A nanobody against a DUF2314 domain from Agrilactobacillus

The surface we are looking at has two main parts: a short helical stretch with exposed hydrophobic side chains, and the edge of a strand near the C-terminus, whose backbone is free to pair with a partner. It belongs to a DUF2314 domain-containing protein from Agrilactobacillus, and the binder covering it is a nanobody of 118 residues.

The target sequence: MAYTLLNRTTLEKADHPSELQLATIDDKMTMVKLGFKAADGSLERMWVKVEAINGDQYRGKLINIPDRIEGLSEGDELNFTKDNIIAINNPQITYECKCADA

The starting nanobody: QVQLQESGGGLVQPGGSLRLSCIASGRTSSIYSMGWFRQVPGKERTFVSGIDFGRGILYYVNSVKGRFTISRDRAKNTVYLQMNSLKPEDTAVYYCAALLRGATSFYWGQGTQVTVSS

Predicted structure:
């Protein structure tokens, strides 16, 4: 086993996606960040292009080039769950701050 | 427990407008986010717009940005989706969704049909 995936529940709440943010994920243009814990204990945070979604189960393609993980390469496909997702980039979602309630 | 009741759906011509409402009842003080999803037959439910109450952030999928506006009436525990410049591609069942503190899944309404057709 060349790596394990970090579970987002081990992060501070301010440092991981809300359920609303997770619901914005699609299989078109969304990238998600996962934490890859290598056999030597080092952690690499890398982006995965989401290709398929089935409930809480995801399949995607690794975008970054791993530094320390044997047997894992850019372009490799992997399976993960919503609990593994530590960041989201969906260019098809726009957000607005309503902090100035003027 | 929270119950969500959608209303405001219907048949409208392209370019028209509709206003969807979602009234929350029950243990509403724990709700920290609400939003709208839509579903076309044979496809999965997809995100449309949402409000994060604590952060004061509004979210829109780009295909509706500038045409749809989400808003909240806190006193009435109601969230609205104002839909302007409607297109046939907006035809779907629209579902209201709510997240309560500590929950890992949405509470859902029953859905309201929006049909945009000549």
């Amino acid at each position: 086993m060349a790596y394990t995936l970090l579970n987002r529940t081990t992060l501070e709440k301010a440092d991981h996606p809300s359920e609303l943010q997770l619901a914005t994920i699609d299989d078109k243009m969304t990238m998600v960040k996962l934490g890859f814990k290598a056999a030597d204990g080092s952690l690499e945070r890398m982006w995965v292009k989401v290709e398929a979604i089935n409930g809480d189960q995801y399949r995607g393609k690794l975008i970054n080039i791993p530094d320390r993980i044997e047997g894992l390469s850019e372009g490799d496909e992997l399976n993960f769950t919503k609990d593994n997702i530590i960041a989201i980039n969906n260019p098809q979602i726009t957000y607005e701050c309503k902090c100035a309630d003027a | 427990q929270v119950q969500l009741q959608e209303s405001g759906g219907g048949l409208v011509q392209p370019g028209g407008s509709l206003r969807l409402s979602c009234i929350a009842s029950g243990r509403t003080s724990s709700i920290y986010s609400m939003g709208w999803f839509r579903q076309v037959p044979g496809k999965e439910r997809t995100f449309v717009s949402g409000i994060d109450f604590g952060r004061g952030i509004l979210y829109y999928v780009n295909s509706v940005k500038g045409r749809f506006t989400i808003s909240r009436d806190r006193a009435k525990n109601t969230v609205y989706l104002q839909m302007n410049s409607l297109k046939p591609e907006d035809t779907a069942v629209y579902y209201c969704a709510a997240l309560l503190r500590g929950a890992t899944s949405f509470y859902w309404g029953q859905g309201t049909q929006v049909t945009v057709s000549s």

Every structure and binding outcome here is a computational prediction, and none has been measured. Residues are numbered sequentially along each chain, without an antibody numbering scheme.

In the starting model, the nanobody's CDR2 and the framework after it run alongside the target strand. Binder residues Gly56, Leu58, Tyr60 and Asn62 make backbone hydrogen bonds to target residues Lys98, Glu96, Thr94 and Gln92, respectively. Over on the helix, the binder's Phe37, Phe47, Tyr59, Leu99 and Phe106 between them cover the target's Glu19, Leu20, Gln21, Ala23 and Thr24. Each round mutates the running best, initially this design, and is compared with it.

Round 1. We begin in CDR2, with tyrosine in place of Asp52 and arginine in place of Tyr59. The pair underperforms in silico. Asp52 only grazes the target's Leu20, but Tyr59 lies against Leu20, Gln21 and Tyr95, linking the helix to the strand. The mutant has no reliable docked pose, so we cannot inspect its contacts. A charge may be unwelcome in that largely hydrophobic spot, though the added bulk at 52 could also be responsible.

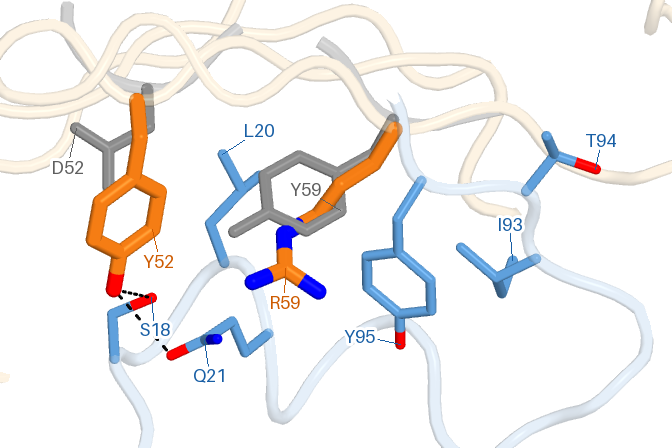
Arginine in place of Tyr59 and tyrosine in place of Asp52 near the target's Leu20, Gln21 and Tyr95, with old side chains gray, new ones orange and target residues blue. Only one of the repeated predictions is pictured each time, with dashes for its possible hydrogen bonds; only those that persist from model to model count as bonds in the text.

Round 2. Now take glycine in place of Ser33, lysine in place of Asp52 and asparagine in place of Leu58. This variant underperforms the running best in silico. Ser33, in CDR1, and Asp52 sit at the fringe of the target's Leu20, while Leu58 pairs its backbone with Glu96 and rests its side chain on Lys98. Asparagine could keep the backbone bond but offers less nonpolar surface to the lysine's stem. With no dependable complex predicted, that remains a guess.

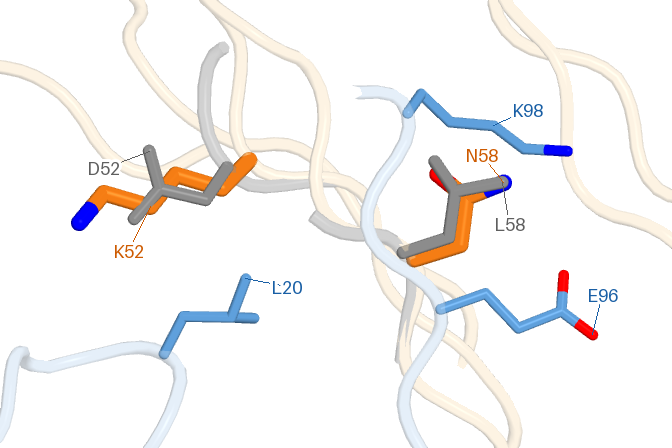
Asparagine in place of Leu58 and lysine in place of Asp52, shown with the target's Leu20, Glu96 and Lys98.

Round 3. With leucine in place of Ile57 in CDR2 and asparagine in place of Phe106 in CDR3, the design underperforms in silico. Ile57 leans on the target's Tyr95, and Phe106 covers Leu20 and Ala23; after the mutations, the binder's placement is uncertain. A small amide is a poor substitute for a ring over hydrophobic residues, and leucine favors strands less than isoleucine does, so either change could contribute.

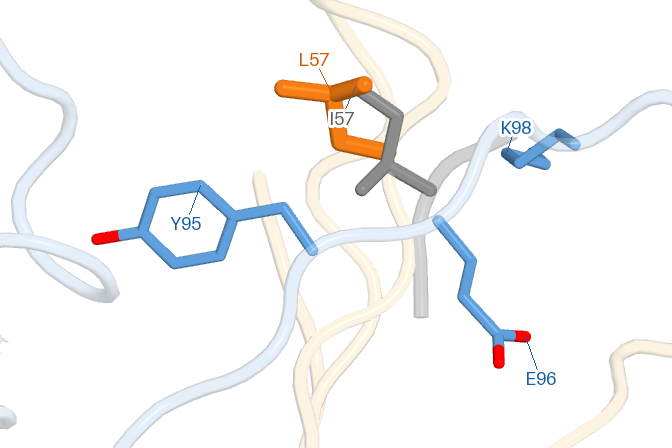
Leucine in place of Ile57, beside the target's Tyr95, Glu96 and Lys98.

Round 4. Next come phenylalanine in place of Tyr32 and arginine in place of Gly50. In silico, they underperform. Tyr32, in CDR1, brushes the target's Ser18 and Glu19, and Gly50, in CDR2, lies just within reach of Leu20. No convincing pose emerges for the mutant. Dropping a hydroxyl is a modest change, whereas arginine puts a long, charged side chain where there was none, so I would suspect crowding at 50, without being able to separate the two.

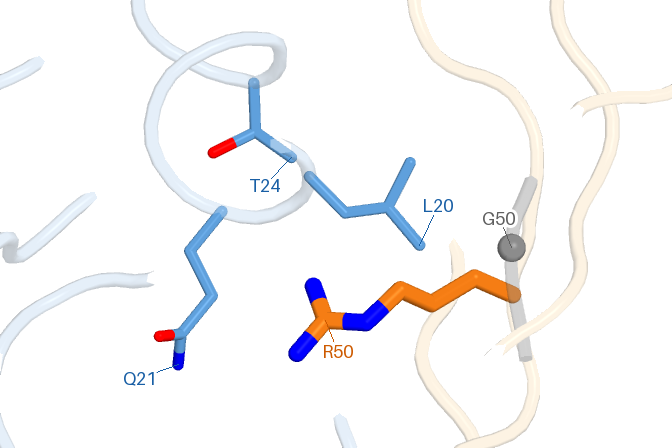
Arginine in place of Gly50, near the target's Leu20, Gln21 and Thr24.

Round 5. Here we have a single mutation, proline in place of Gly50, and it underperforms in silico. The light contact with the target's Leu20 gives way to a complex that cannot be modelled with confidence. This time the loss belongs to position 50 alone. Proline adds bulk, restricts the backbone and removes an amide hydrogen, any of which could disturb a strand position that glycine fills comfortably.

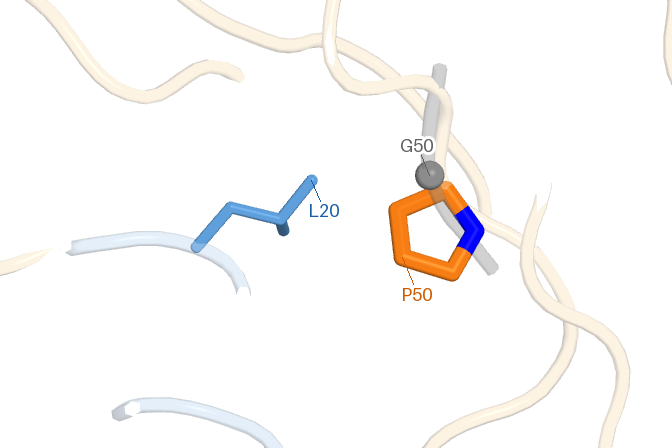
Proline in place of Gly50, next to the target's Leu20.

Round 6. Asparagine in place of Arg55, together with lysine in place of Leu58, underperforms in silico. In the running best, Arg55 hardly reaches the target's Gln21, while Leu58 bonds to the Glu96 backbone and lies against Lys98. The mutant finds no settled pose. Lysine would set one positive charge beside another, and, like asparagine in round 2, it may miss leucine's nonpolar contact. Neither replacement at 58 is tested alone.

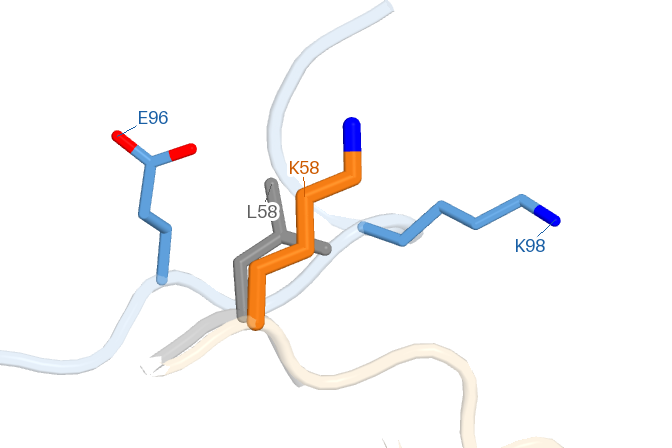
Lysine in place of Leu58, with the target's Glu96 and Lys98.

Round 7. Consider glycine in place of Ser33 with asparagine in place of Asp52. The result underperforms in silico. Both original residues touch the target's Leu20 only lightly, yet the mutant has no trustworthy pose. The contacts do not explain this; perhaps these residues help hold the binder's own loops in shape.

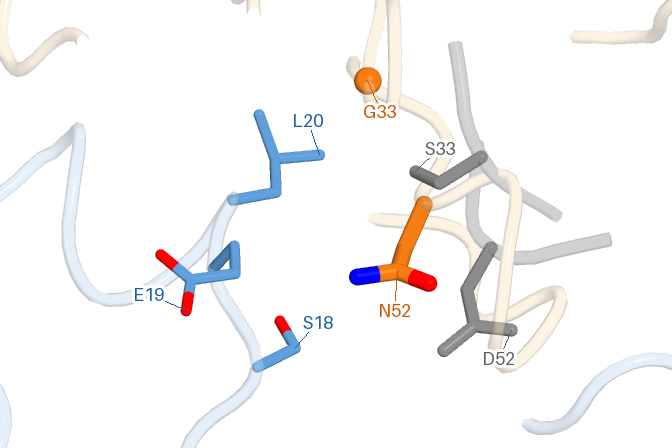
Asparagine in place of Asp52 and glycine in place of Ser33, near the target's Ser18, Glu19 and Leu20.

Round 8. In CDR3, arginine in place of Ala103 performs on a par with the running best in silico, and is not kept. Alanine skims the target's Glu19, and arginine does no more. You might expect opposite charges to pair up, but no salt bridge appears in the model.

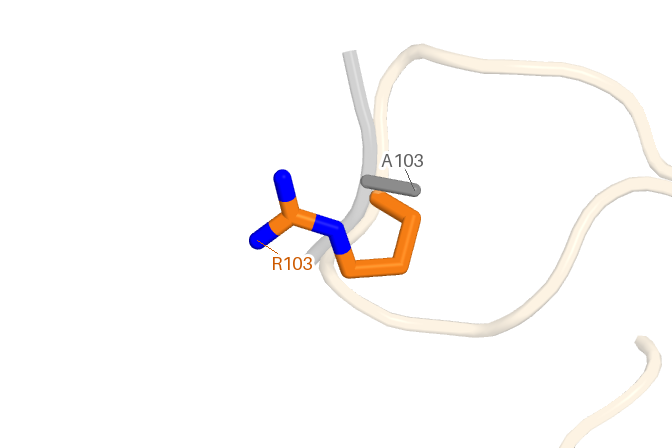
Arginine in place of Ala103, with no target residue close enough to be drawn.

Round 9. This round puts tryptophan in place of Tyr32, tryptophan in place of Ile57 and leucine in place of Ala103. The combination underperforms in silico. Tyr32 lightly touches the target's Ser18 and Glu19, Ala103 is marginal to Glu19, and Ile57 sits firmly on Tyr95. The enlarged side chains leave no credible pose. Tryptophan, like leucine earlier, lacks isoleucine's branching near the backbone, which may matter at 57, but the accompanying mutations prevent a firm conclusion.

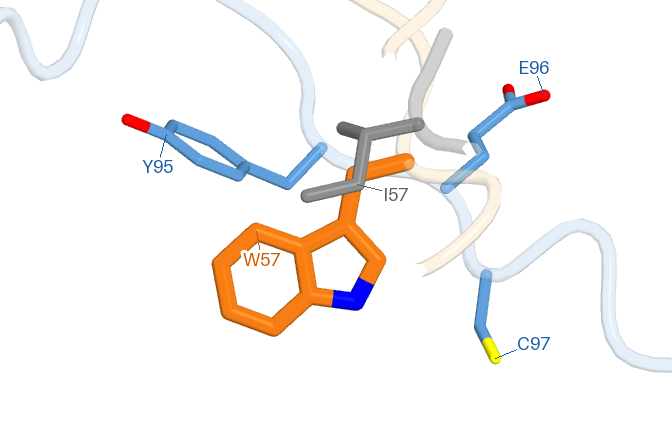
Tryptophan in place of Ile57, alongside the target's Tyr95, Glu96 and Cys97.

Round 10. What about phenylalanine in place of Tyr32, leucine in place of Ile51 and isoleucine in place of Phe106? Together they underperform in silico, and the docking becomes uncertain. Tyr32 is peripheral to the target's Ser18 and Glu19, as Ile51 is to Leu20, while Phe106 makes substantial contact with Leu20 and Ala23. Isoleucine is hydrophobic too, so if 106 is the cause, here and in round 3, the size and flat face of the ring probably matter.

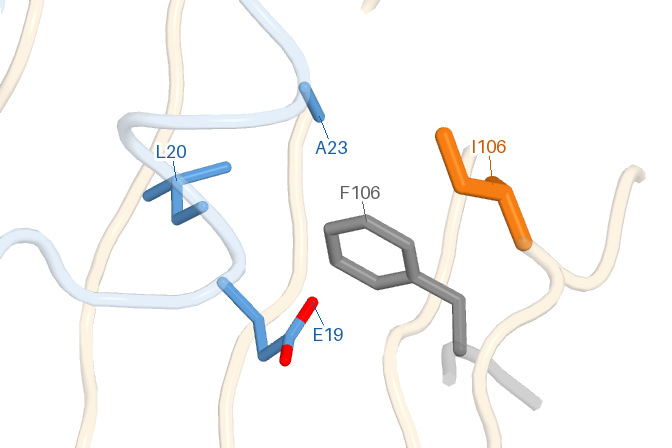
Isoleucine in place of Phe106, by the target's Glu19, Leu20 and Ala23.

Round 11. In CDR1 we put valine in place of Met34. It outperforms the starting design in silico and becomes the running best. Neither side chain keeps any consistent contact with the target, so the interface offers no direct explanation. This position usually points into a nanobody's core, where a compact, strand-favoring valine might steady the base of the loop.

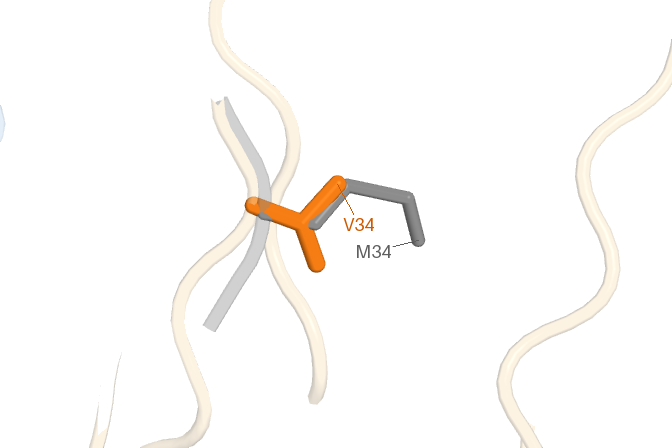
Valine in place of Met34, with no target residue near enough to show.

Round 12. On the Val34 background, proline in place of Ser33 and lysine in place of Leu99 underperform in silico. Proline gives up serine's faint contact with the target's Leu20. Lysine, in CDR3, rests against Glu19 just as leucine does, without forming a salt bridge. The loss could come from a constrained CDR1 backbone or from a charge that finds no partner.

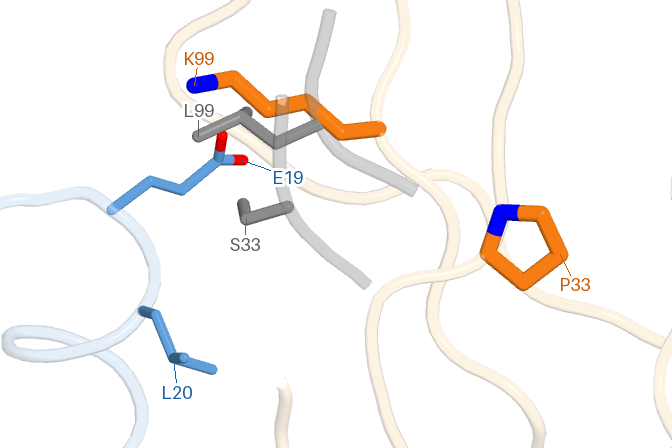
Lysine in place of Leu99 and proline in place of Ser33, with the target's Glu19 and Leu20.

Round 13. Glutamate in place of Tyr32 and aspartate in place of Gly54 outperform the running best in silico, and both are carried forward. Position 32 trades a glancing contact with the target's Glu19 for one with Ser18, and position 54, in CDR2, has no stable contact before or after. The visible gains are elsewhere: the binder's Ser33 now settles against Leu20, and its Arg55 and Tyr59 both form hydrogen bonds to Gln21. That suggests the loops seat more closely on the helix, though we cannot say which mutation does it.

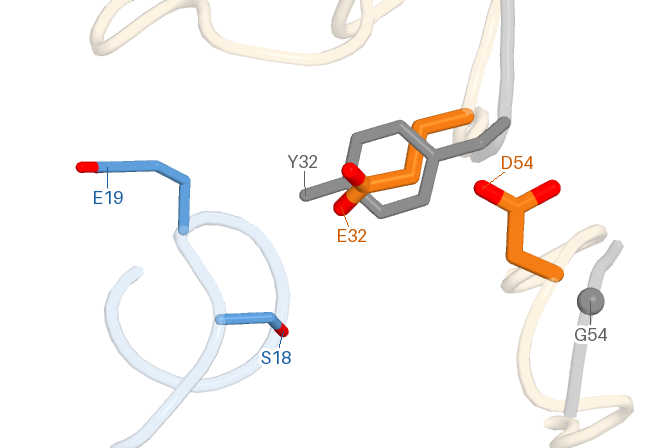
Glutamate in place of Tyr32 and aspartate in place of Gly54, shown with the target's Ser18 and Glu19.

Round 14. We return to CDR2 with glutamine in place of Arg55 and leucine in place of Tyr59. This design outperforms in silico and takes over as the running best. Yet both hydrogen bonds to the target's Gln21 disappear, and Gln55 only brushes that residue. Where tyrosine lay against Leu20, Gln21, Ile93 and Tyr95, leucine keeps to Ile93 and Tyr95. Lost contacts hardly explain a gain. A smaller, nonpolar side chain may fit more easily between helix and strand, or removing the charge at 55 may help.

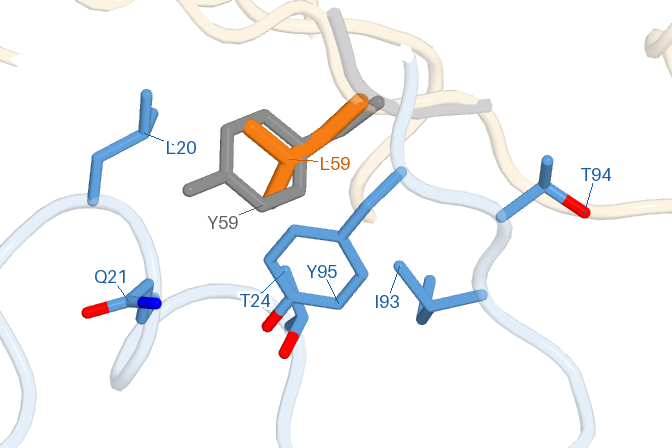
Leucine in place of Tyr59, among the target's Leu20, Gln21, Ile93 and Tyr95.

Round 15. Lysine in place of Gly56 leaves performance in silico essentially unchanged, and the running best stands. Both residues make the same backbone hydrogen bond with the target's Lys98. Since that bond needs no particular side chain, the tolerance makes sense.

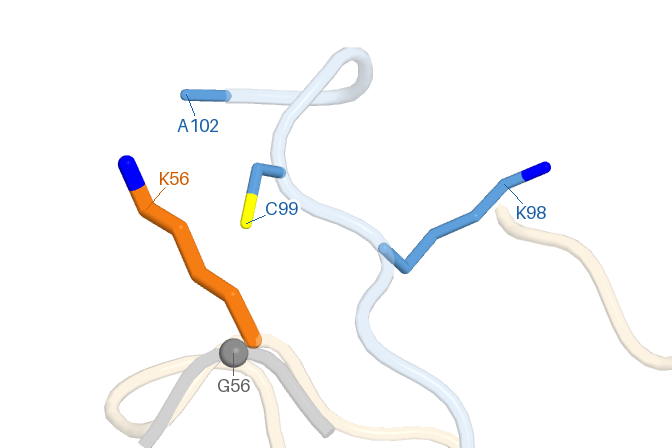
Lysine in place of Gly56, near the target's Lys98 and Cys99.

Round 16. With valine in place of Leu99, the design runs level with the running best in silico, so it is set aside. Valine lies against the target's Glu19 as leucine does. A shorter aliphatic side chain appears sufficient here.

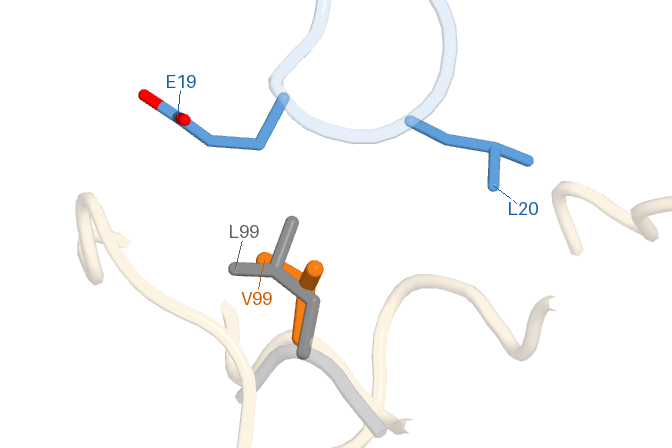
Valine in place of Leu99, beside the target's Glu19 and Leu20.

Round 17. Now combine lysine in place of Gly56, isoleucine in place of Leu59 and valine in place of Leu99. The trio outperforms in silico, giving a new running best with all three mutations. Lys56 loses the backbone bond to the target's Lys98 and only skims the stretch from Glu96 to Cys99, while Val99 keeps the contact with Glu19. At 59, the contacts shift from the target's Ile93 and Tyr95 to Leu20 and Tyr95, so a nonpolar side chain now spans helix and strand. Because the other two mutations are neutral individually, isoleucine is the likeliest contributor, but it is never tested alone and the effect may need the combination.

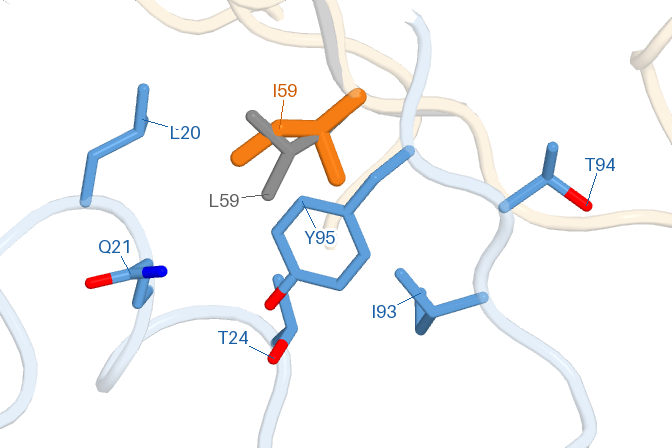
Isoleucine in place of Leu59, with the target's Leu20, Ile93 and Tyr95.

Round 18. Threonine in place of Gly50 and glutamate in place of Asp52 underperform in silico by a wide margin, and neither is kept. From marginal contacts, Thr50 moves onto the target's Leu20, and Glu52 gains a hydrogen bond to Ser18 and rests on Gln21. The binder's Phe37 also reaches Leu20, and its Gln55 bonds to Gln21. Meanwhile Ile59 is drawn off Leu20 and onto Gln21. One reading is that the extra bulk displaces the helix and breaks the hydrophobic bridge at 59. Added contacts evidently need not improve a prediction.

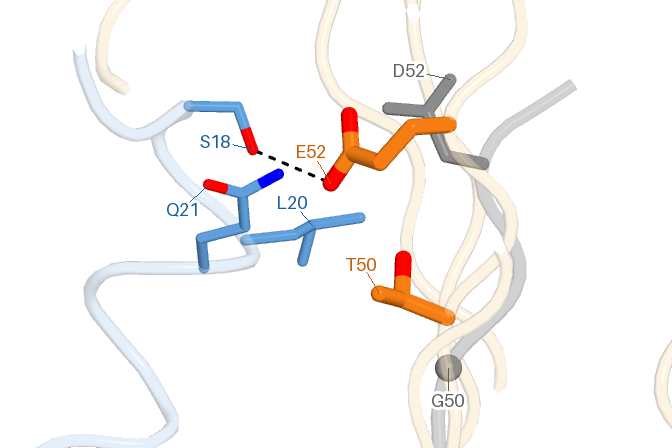
Glutamate in place of Asp52 and threonine in place of Gly50, near the target's Ser18, Leu20 and Gln21.

The overall best is the design from round 17, which far outperforms the start in silico and has a confidently predicted interface. It differs from the start at Glu32, Val34, Asp54, Gln55, Lys56, Ile59 and Val99.

Its sequence: QVQLQESGGGLVQPGGSLRLSCIASGRTSSIESVGWFRQVPGKERTFVSGIDFDQKILIYVNSVKGRFTISRDRAKNTVYLQMNSLKPEDTAVYYCAAVLRGATSFYWGQGTQVTVSS

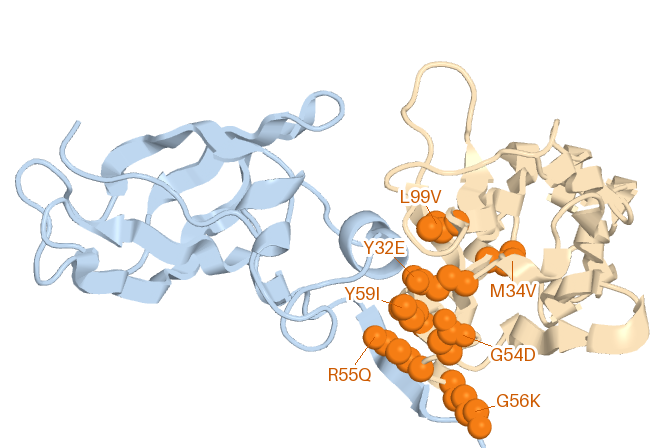
The whole final complex, with the target pale blue, the binder pale orange and the side chains that differ from the start as orange spheres.

So what does this target want? Along its strand, the predictions favor backbone pairing: the binder's Leu58, Tyr60 and Asn62 bond to the target's Glu96, Thr94 and Gln92, with Asn62 also bonding to Pro91 and Thr94. Hydrophobic side chains back this up, with the binder's Ile57 on Tyr95, Leu58 on Lys98, and Val61 and Phe47 on Ile93.

On the helix, they favor nonpolar cover for the target's Leu20, Ala23 and Thr24. That means keeping the binder's aromatic Phe37, Phe47 and Phe106, a small serine at 33, and a branched aliphatic residue at 59 reaching both Leu20 and Tyr95. Leucine or valine serves at 99, and valine is preferred to methionine at 34. Polar contacts complete the final model: the binder's Glu32 and Lys65 form salt bridges with the target's Lys13 and Glu96, respectively, and Thr104 makes a backbone hydrogen bond to Lys82.

The predictions argue against replacing the binder's Gly50 or Asp52, putting polar residues at 58 or arginine at 59, and giving up Ile57 or Phe106. Of those warnings, only proline at 50 rests on a lone mutation. Above all, the models favor a snug fit around the target's Leu20, without crowding it for the sake of extra contacts.